Nanobody substitutions against a phospholipase/carboxylesterase/thioesterase domain-containing protein

The target, a eukaryotic phospholipase/carboxylesterase/thioesterase domain-containing protein: MAMDWQPEGPAMLEEIQPKPGQPHTHTVIFLHGRGDTASNFLKGLTHNNTWTDSQARSPFDIFPTFRWIFPTAGLKPCARPNGPRVMSQWFDLWDAVSVEHEMLMQPGLKDSVERIRGLVAEEAARLGGRWDKIVLMGISQGGATSVHTLLNLAFPASYTGPKRLGAFVGVSCRLPFLGRNLQQTRSILGLQGVPQGNEVLVNTPMLLEHCADDQTVLVGSGKQLRDTLRAFGANVEWREYSEGGHWFKSPEGLQDWKAFLEKVLPRN

The starting nanobody, numbered sequentially along the chain: QVQLQESGGGLVQAGGSLRLSCAASGSITGNPPRGWYRQAPGKQREFVAISDGAQTFYAGSVKGRFTISRDNAKNTVYLQMNSLEPEDTAVYYCNVVLGMNEYWGQGTQVTVSA

Modelled complex:
């Protein structure tokens, strides 16, 4: 290609502060799916009431002390010849099932994981070093990116708490580079500063939500992610909804998410 | 469910300018990335530009001459084409990729005479 493969301008993010007069107790970092942006994703969550509880409350109302960060994946070239040439995506993808082209995902996933690890560290610093007050979550490709971020997340020597985030939540997501042990999965990305053991997985409570009728990421792929994380030592709660497609199940999904966070997040 | 309609094409002399518009209608739930492609006679469709509202990305052959912009209130994306050359002659298509779906307009003809 005779084009400049660098986008102009920074990849943006959306920030939602805690409600006025409330302290900042936790931060949610929430990654959108392929083809989306932070601003578009946030509008979909808030203006369409697609993620509300049975009383039509939004998660921002339910947890008024939470700060929210929605990073945008950014514009990246696509290699597949019969599709878009450039997309907003965390990593490029030939298709969901092709092993022949799976290494196409590696460069973008590496860069995205590096960027999100940096964001997690920045938010932990904002919380006075409380890594255990960060919720990392994502949907679809954002969930996949978040999983690899967690797998590759090391803690600084100055951190004396449990080697964990507050929680991990994946929605309608799969594991890129499936079929590998933990060390092999980490080594795909070739990042510096990665953990040697599995403490982050053992210690970080995890929730996976998936609709059984999802035709984009089959529920079986979500179950493979669940089983792989459990094999790596994680405690994974699984919620499966009979319908809802490739999206959040409302109100059940938000209600399960709320109950999960209330159970697992540190209160102080 | 998403419909895209291009307008603003036409005949222009080399060195001239045109502004293309692409209005979207239907079930757009926000401001997804919007792009422009073009197809000259006998050639494959090629990428021109895309914007996600913050970042922009241009093909090398148009960088510096073309500018993509958006009016989110009107669900419209624009392509300002300056310093047009005969090689820019093509049918111009806008698109949006929304999740797994690709939506395309029917195209607008741009003809640049020497």
């Amino acid at each position: 290609m005779a084009m400049d493969w660098q986008p102009e301008g920074p990849a943006m993010l959306e920030e939602i502060q805690p409600k006025p007069g409330q302290p900042h107790t936790h931060t949610v970092i929430f990654l959108h799916g392929r083809g989306d942006t932070a601003s578009n994703f946030l509008k979909g969550l808030t203006h369409n009431n697609t993620w509300t509880d049975s009383q039509a409350r939004s998660p921002f109302d339910i947890f008024p002390t939470f700060r929210w960060i929605f990073p945008t994946a950014g514009l990246k070239p696509c290699a597949r010849p019969n599709g878009p040439r450039v997309m907003s995506q965390w990593f490029d993808l030939w298709d969901a099932v092709s092993v022949e082209h799976e290494m196409l995902m590696q460069p973008g996933l590496k860069d995205s994981v590096e960027r999100i690890r940096g964001l997690v560290a920045e938010e932990a610093a904002r919380l006075g070093g409380r890594w255990d007050k960060i919720v990392l979550m994502g949907i679809s490709q954002g969930g996949a990116t978040s999983v690899h971020t967690l797998l590759n997340l090391a803690f600084p020597a100055s951190y004396t708490g449990p080697k964990r985030l507050g929680a991990f939540v994946g929605v309608s997501c799969r594991l890129p580079f499936l079929g590998r042990n933990l060390q092999q999965t980490r080594s795909i990305l070739g990042l510096q500063g990665v953990p040697q053991g599995n403490e982050v997985l053992v210690n970080t409570p995890m929730l996976l939500e998936h609709c059984a009728d999802d035709q984009t990421v089959l529920v079986g792929s979500g179950k493979q992610l669940r089983d792989t994380l459990r094999a790596f030592g994680a405690n994974v709660e699984w919620r499966e909804y009979s319908e809802g497609g490739h999206w959040f199940k409302s109100p059940e999904g938000l209600q399960d998410w709320k109950a999960f966070l209330e159970k697992v997040l540190p209160r102080n | 469910q998403v419909q895209l309609q291009e307008s603003g094409g036409g005949l222009v002399q080399a060195g001239g300018s045109l502004r293309l518009s692409c209005a979207a209608s239907g079930s757009i739930t926000g401001n997804p990335p919007r792009g422009w492609y073009r197809q000259a006679p006998g050639k494959q469709r090629e990428f021109v530009a895309i914007s996600d509202g913050a970042q922009t990305f241009y093909a090398g052959s148009v960088k510096g001459r073309f500018t993509i912009s958006r009016d989110n209130a009107k669900n419209t994306v624009y392509l300002q084409m300056n310093s047009l050359e005969p090689e820019d002659t093509a049918v111009y298509y806008c698109n949006v990729v929304l999740g797994m779906n690709e939506y395309w307009g029917q195209g607008t003809q741009v003809t640049v005479s020497a």

All structures and binding outcomes here are predictions from modelled interfaces, not measurements.

Candidate 1. P33L/Q55M scored far below the starting sequence, which remained the parent. In CDR1, P33 had rested on target T37. In CDR2, Q55 had lain against target P7, P10, A11 and L75 and hydrogen-bonded to the backbone of G9 and L75. Methionine lacks the amide for such bonds, a plausible cost, but the candidate could not be placed reliably and neither substitution was tested alone.

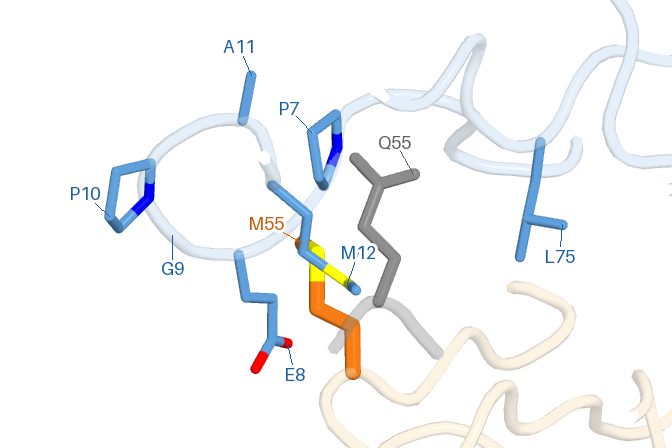
Q55M beside target P7–M12 and L75, with the old side chain gray, the new one orange and target residues blue. The close-ups each come from a single predicted structure, whose polar contacts are dashed; a bond that most other predictions lack is treated as absent in the text.

Candidate 2. With Q55Y/Y58L, predicted binding was much weaker, and no dependable complex emerged. A bulky ring replaced the hydrogen-bonding amide of Q55, while CDR2 also lost Y58, which had leaned on target E8. Both changes faced the target's N-terminal loop, and either could have disturbed the fit.

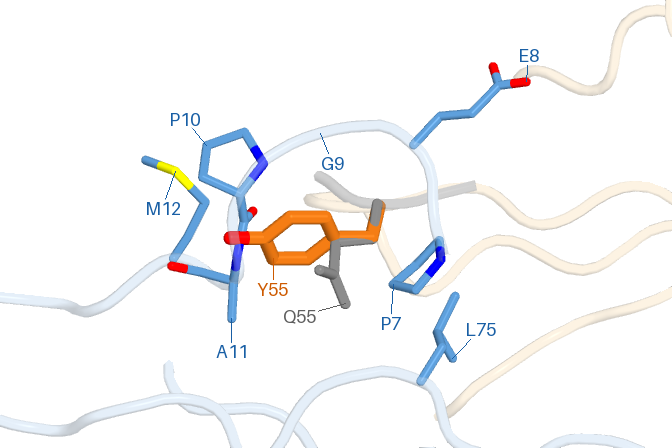
Q55Y, overlaid on the parent's pose, with target P7–M12 and L75.

Candidate 3. I50W/T56N was predicted to be strongly deleterious. I50 had sat against the target's hydrophobic strand residues L75 and V86, where tryptophan may have been too large. T56 had formed a main-chain hydrogen bond with target E8, which asparagine could in principle preserve. The binding mode was too uncertain to check either idea.

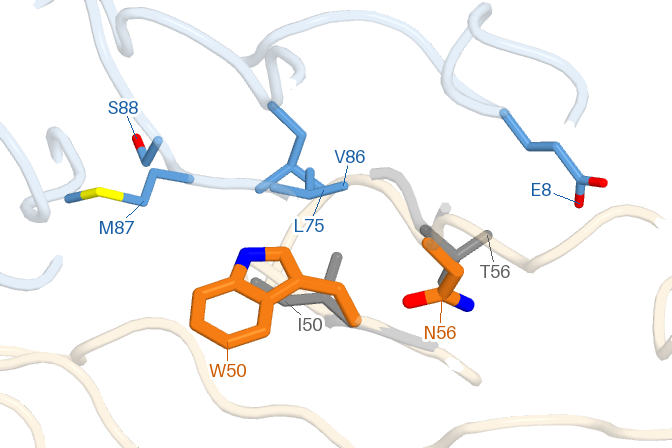
I50W/T56N, overlaid on the parent's pose, with target E8, L75 and V86–S88.

Candidate 4. The modelled interface improved with T29Y/V97I, which became the parent sequence. In CDR1, Y29 only grazed target N40, K43, G44 and N48, much as threonine had. In CDR3, V97 had touched target P84, whereas the longer isoleucine reached M87. That nonpolar pairing offered the likelier explanation, although the two substitutions were not separated.

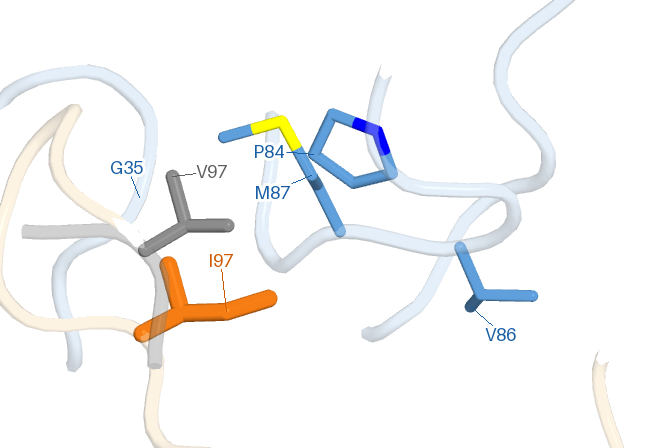
V97I with target G35, P84, V86 and M87.

Candidate 5. D52E/F57W/G99S was expected to reduce affinity. E52 added target T37 to its L75 contact, S99 formed a main-chain hydrogen bond with target G35, and W57 kept most of phenylalanine's neighbors except Q6. Elsewhere, binder P33, F47 and A54 lost their contacts with target T37, R85 and M12, respectively. The larger side chains may have nudged the nanobody out of position.

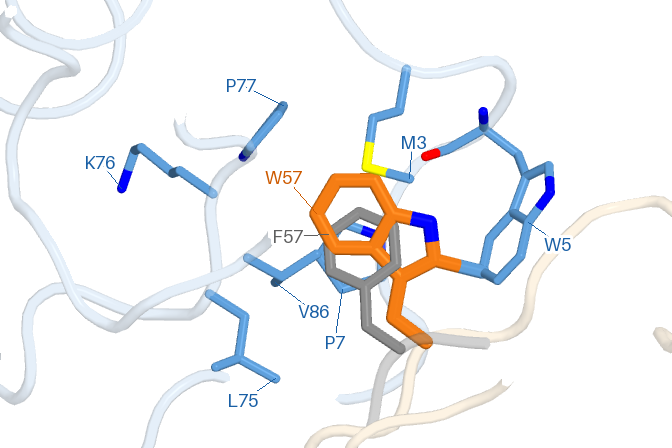
F57W with target M3, W5, P7, L75–P77 and V86.

Candidate 6. Y58G/A59S scored far below the parent sequence. Glycine removed the ring that had rested on target E8, and position 59 made no stable contact either way. Although binder Y29 settled against target N40, N31 lost its hydrogen bond there, and Q55 and F57 slipped from target G9 and Q6. Losing Y58 probably loosened CDR2 along the N-terminal loop.

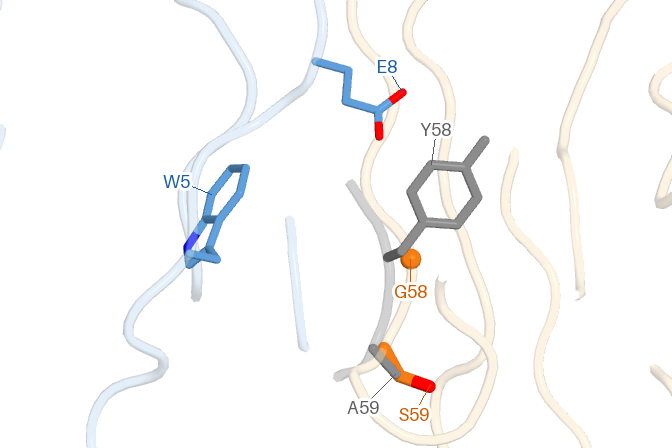
Y58G/A59S with target W5 and E8.

Candidate 7. The modelled interface deteriorated sharply with P32G/S51A, leaving no trustworthy pose. P32 had lain against the target's helical N40, while S51 had no lasting contact. Exchanging rigid proline for flexible glycine may have unsettled CDR1, though S51 could also have mattered within the nanobody.

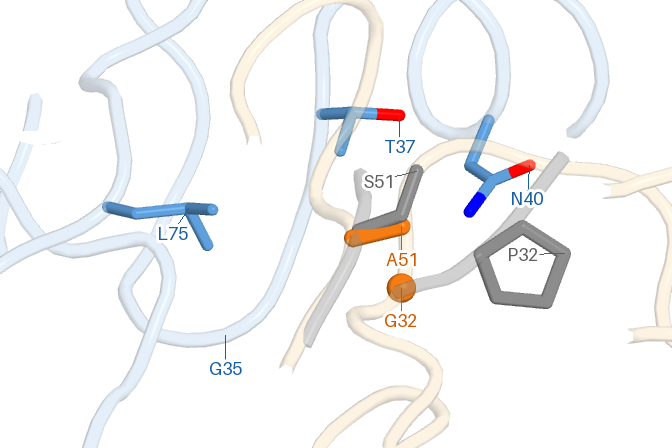
P32G/S51A, overlaid on the parent's pose, with target G35, T37, N40 and L75.

Candidate 8. Y29S/P32V was predicted to be neutral, so the parent sequence stayed. Both new side chains touched target N40. Binder P33 gained target L75, and G99 formed a main-chain hydrogen bond with G35. However, N31 lost its bond to target N40, Q55 its packing on G9, and E102 its contact with P84. These gains and losses apparently cancelled.

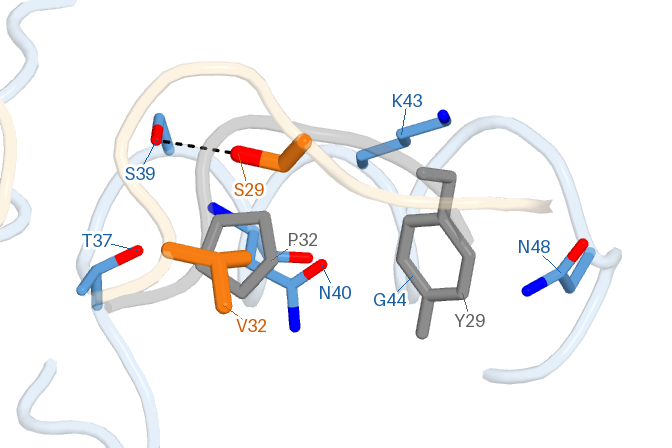
Y29S/P32V with target T37, S39, N40, K43, G44 and N48.

Candidate 9. Predicted binding was far weaker for Y29L/P32S/F57P. The L29 backbone and S32 each hydrogen-bonded to target N40, and further bonds appeared elsewhere. Yet P57 kept only target W5 and L75, losing Q6, P7, P77 and V86, while binder I50 left L75 and Q55 left P7 and G9. Proline may have distorted CDR2, costing more than the new polar contacts returned.

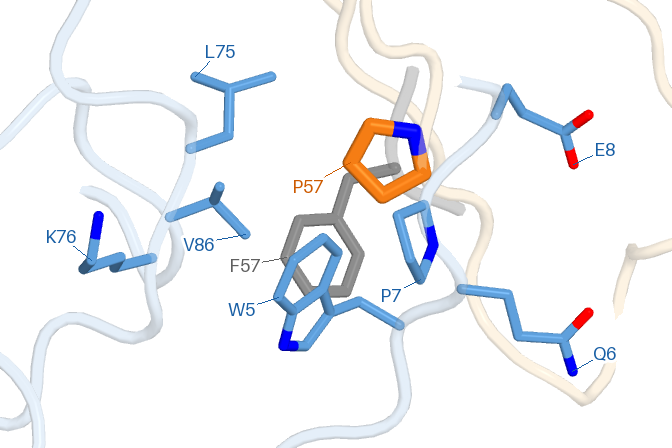
F57P with target W5–E8, L75, K76 and V86.

Candidate 10. D52F/F57M was expected to reduce affinity greatly. D52, next to target L75, became a large hydrophobic ring, and a flexible chain replaced F57 among target W5, P7, L75 and V86. Crowding at position 52 was one possibility, but no credible complex was available to show it.

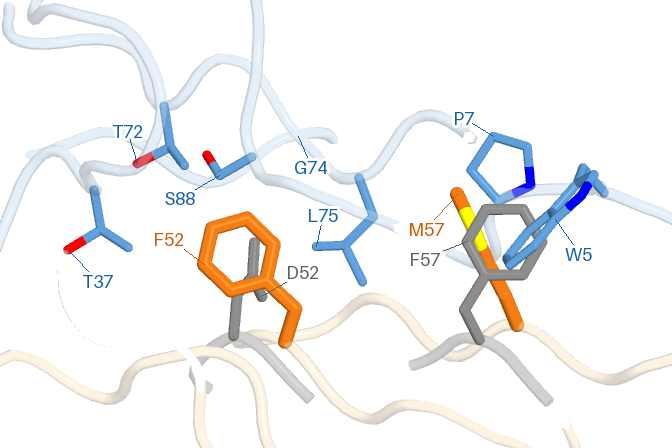
D52F/F57M with target W5, P7, T37, T72, G74, L75 and S88.

Candidate 11. Y29T/F57V scored about level with the parent sequence and was not carried forward. The restored T29 merely brushed target K43, and binder N31 gained a hydrogen bond to S39. V57 gave up target W5, Q6 and P77 but held P7, L75 and V86, suggesting that a compact branched side chain covered the important part of this patch.

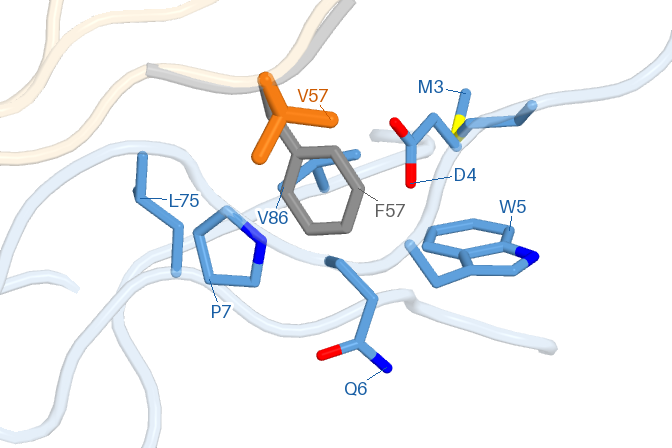
F57V with target M3–P7, L75 and V86.

Candidate 12. N31P/L98N/N101P was predicted to be beneficial and became the parent sequence. P31 traded a backbone hydrogen bond to target N40 for packing against S39 and N40. In CDR3, L98 had made no persistent contact, but asparagine hydrogen-bonded to N40, a suitable partner for its amide. P101 did not engage the target. The prolines may have stiffened their loops, though no single substitution could be credited.

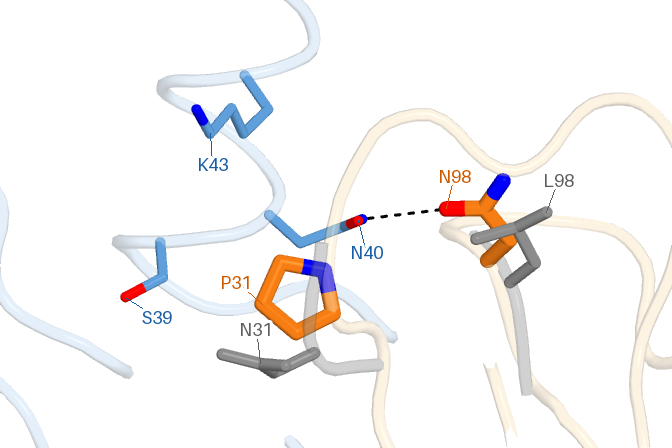
N31P/L98N with target S39, N40 and K43.

Candidate 13. With Y29I/P32Q/G99F, the modelled interface deteriorated severely and the pose became unreliable. In this parent, Y29 had rested on target H47, P32 had touched N40, and G99 had formed a main-chain hydrogen bond with G35. Such a close backbone approach may have left no room for phenylalanine, though the CDR1 changes could equally have contributed.

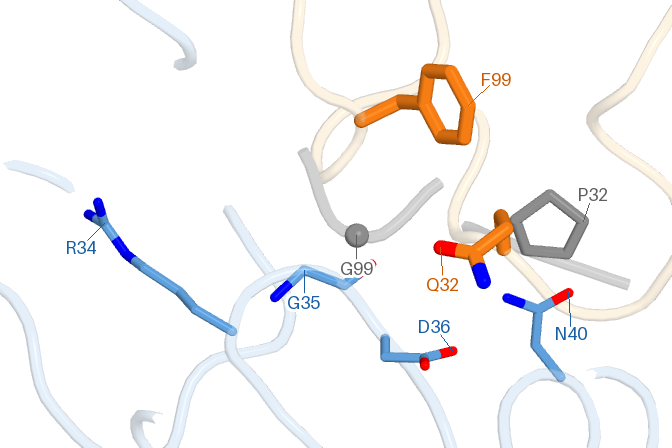
P32Q/G99F, overlaid on the parent's pose, with target R34–D36 and N40.

Candidate 14. A54G/F57V was expected to enhance affinity and became the parent sequence. A54 had touched target M12, whereas glycine only skimmed E8–P10 and M12. V57 dropped target D4 and Q6, kept W5, P7 and V86, and gained L75. Because F57V had also appeared in a neutral pair, the gain may have depended on glycine easing the CDR2 turn or on the substitutions adopted since.

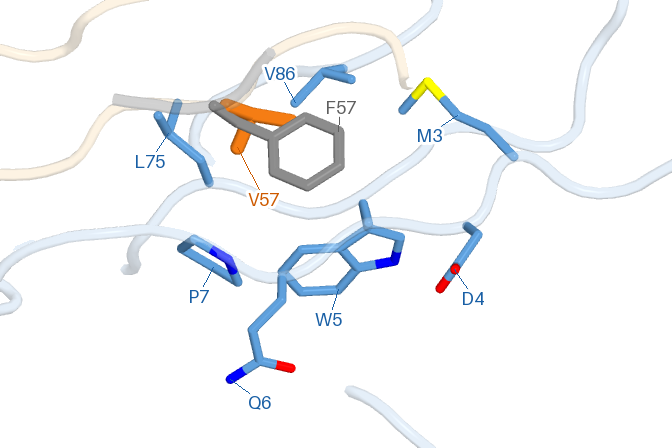
F57V with target M3–P7, L75 and V86.

Candidate 15. Y29F/P32V scored below the parent sequence. F29 kept target H47 and added K43, V32 still touched N40, and the binder backbone at positions 29–31 gained hydrogen bonds to N40 and T37. Meanwhile, P31 lost its packing on N40, and D52 lost target T37. P32V had been tolerated in candidate 8, so it may have fitted less well beside P31, but the contacts did not settle the cause.

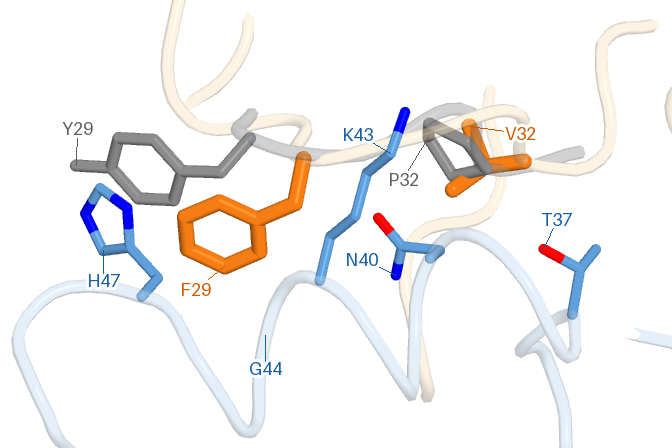
Y29F/P32V with target T37, N40, K43, G44 and H47.

Candidate 16. Predicted binding was much weaker with P32G/V57A, and no convincing pose was found. Glycine again removed the proline that met target N40. Alanine offered little surface for target W5, P7, L75 and V86, which V57 had covered. Either loss could have been responsible.

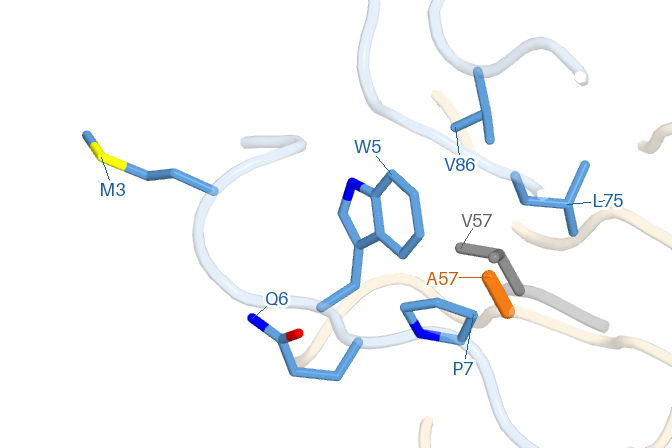
V57A with target M3, W5–P7, L75 and V86.

Candidate 17. D52V/T56S was predicted to be highly deleterious, with no well-defined complex. D52 had sat between target T37 and L75, and T56 had paired its backbone with E8. Valine removed a carboxylate and serine removed the branching that favors an extended backbone, so either may have changed the shape of CDR2.

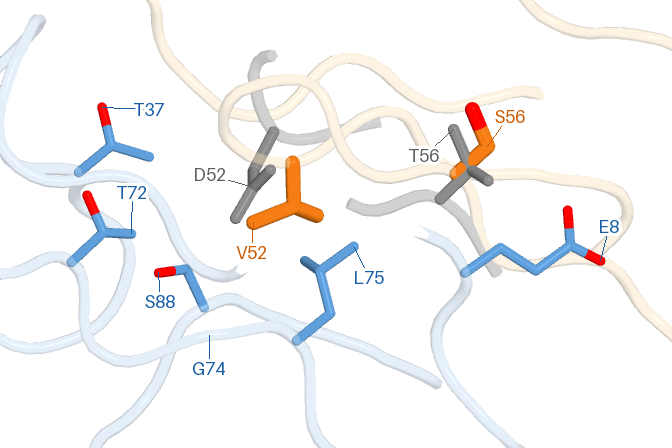
D52V/T56S, overlaid on the parent's pose, with target E8, T37, T72, G74, L75 and S88.

Candidate 14 was the best overall, carrying T29Y/N31P/A54G/F57V/V97I/L98N/N101P. It scored far above the starting nanobody, with a confidently modelled interface.

Its sequence: QVQLQESGGGLVQAGGSLRLSCAASGSIYGPPPRGWYRQAPGKQREFVAISDGGQTVYAGSVKGRFTISRDNAKNTVYLQMNSLEPEDTAVYYCNVINGMPEYWGQGTQVTVSA

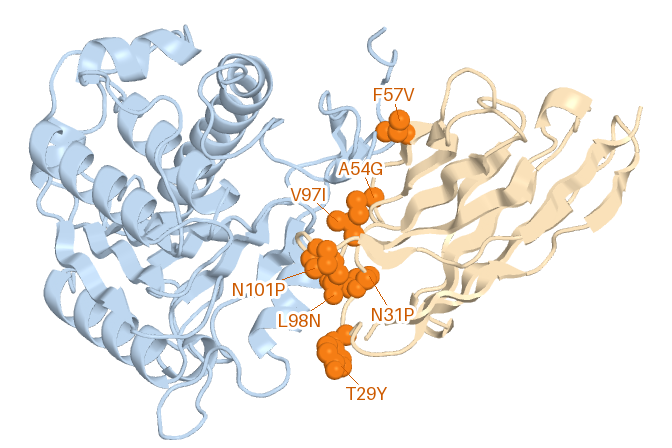
The whole final complex, with the target pale blue, the binder pale orange and side chains that differ from the start as orange spheres.

The predictions favored a CDR2 fitted closely to the target's N-terminal loop and the L75/V86 patch. That meant medium-sized hydrophobic side chains at binder I50 and V57, the Q55 amide bonding to the target backbone, and a small, acidic D52 beside T37 and L75. Target E8 was held by the T56 backbone, the Y58 ring and a salt bridge from framework K63. Framework Y37 and F47, never varied, covered target R85 and V86.

Around target T37, S39 and N40, the predictions favored prolines at binder positions 31–33 and a polar N98. In the rest of CDR3, they favored nonpolar I97 against target P84 and M87, and glycine at 99 beside G35. Position 29 appeared more permissive.

The changes to avoid, on these predictions, were added bulk at binder positions 50, 52 or 99, glycine at 32, proline or alanine at 57, and replacement of Q55, T56 or Y58. Each was tested alongside other substitutions, so these cautions remained inferences. Extra hydrogen bonds did not rescue candidates that lost packing elsewhere.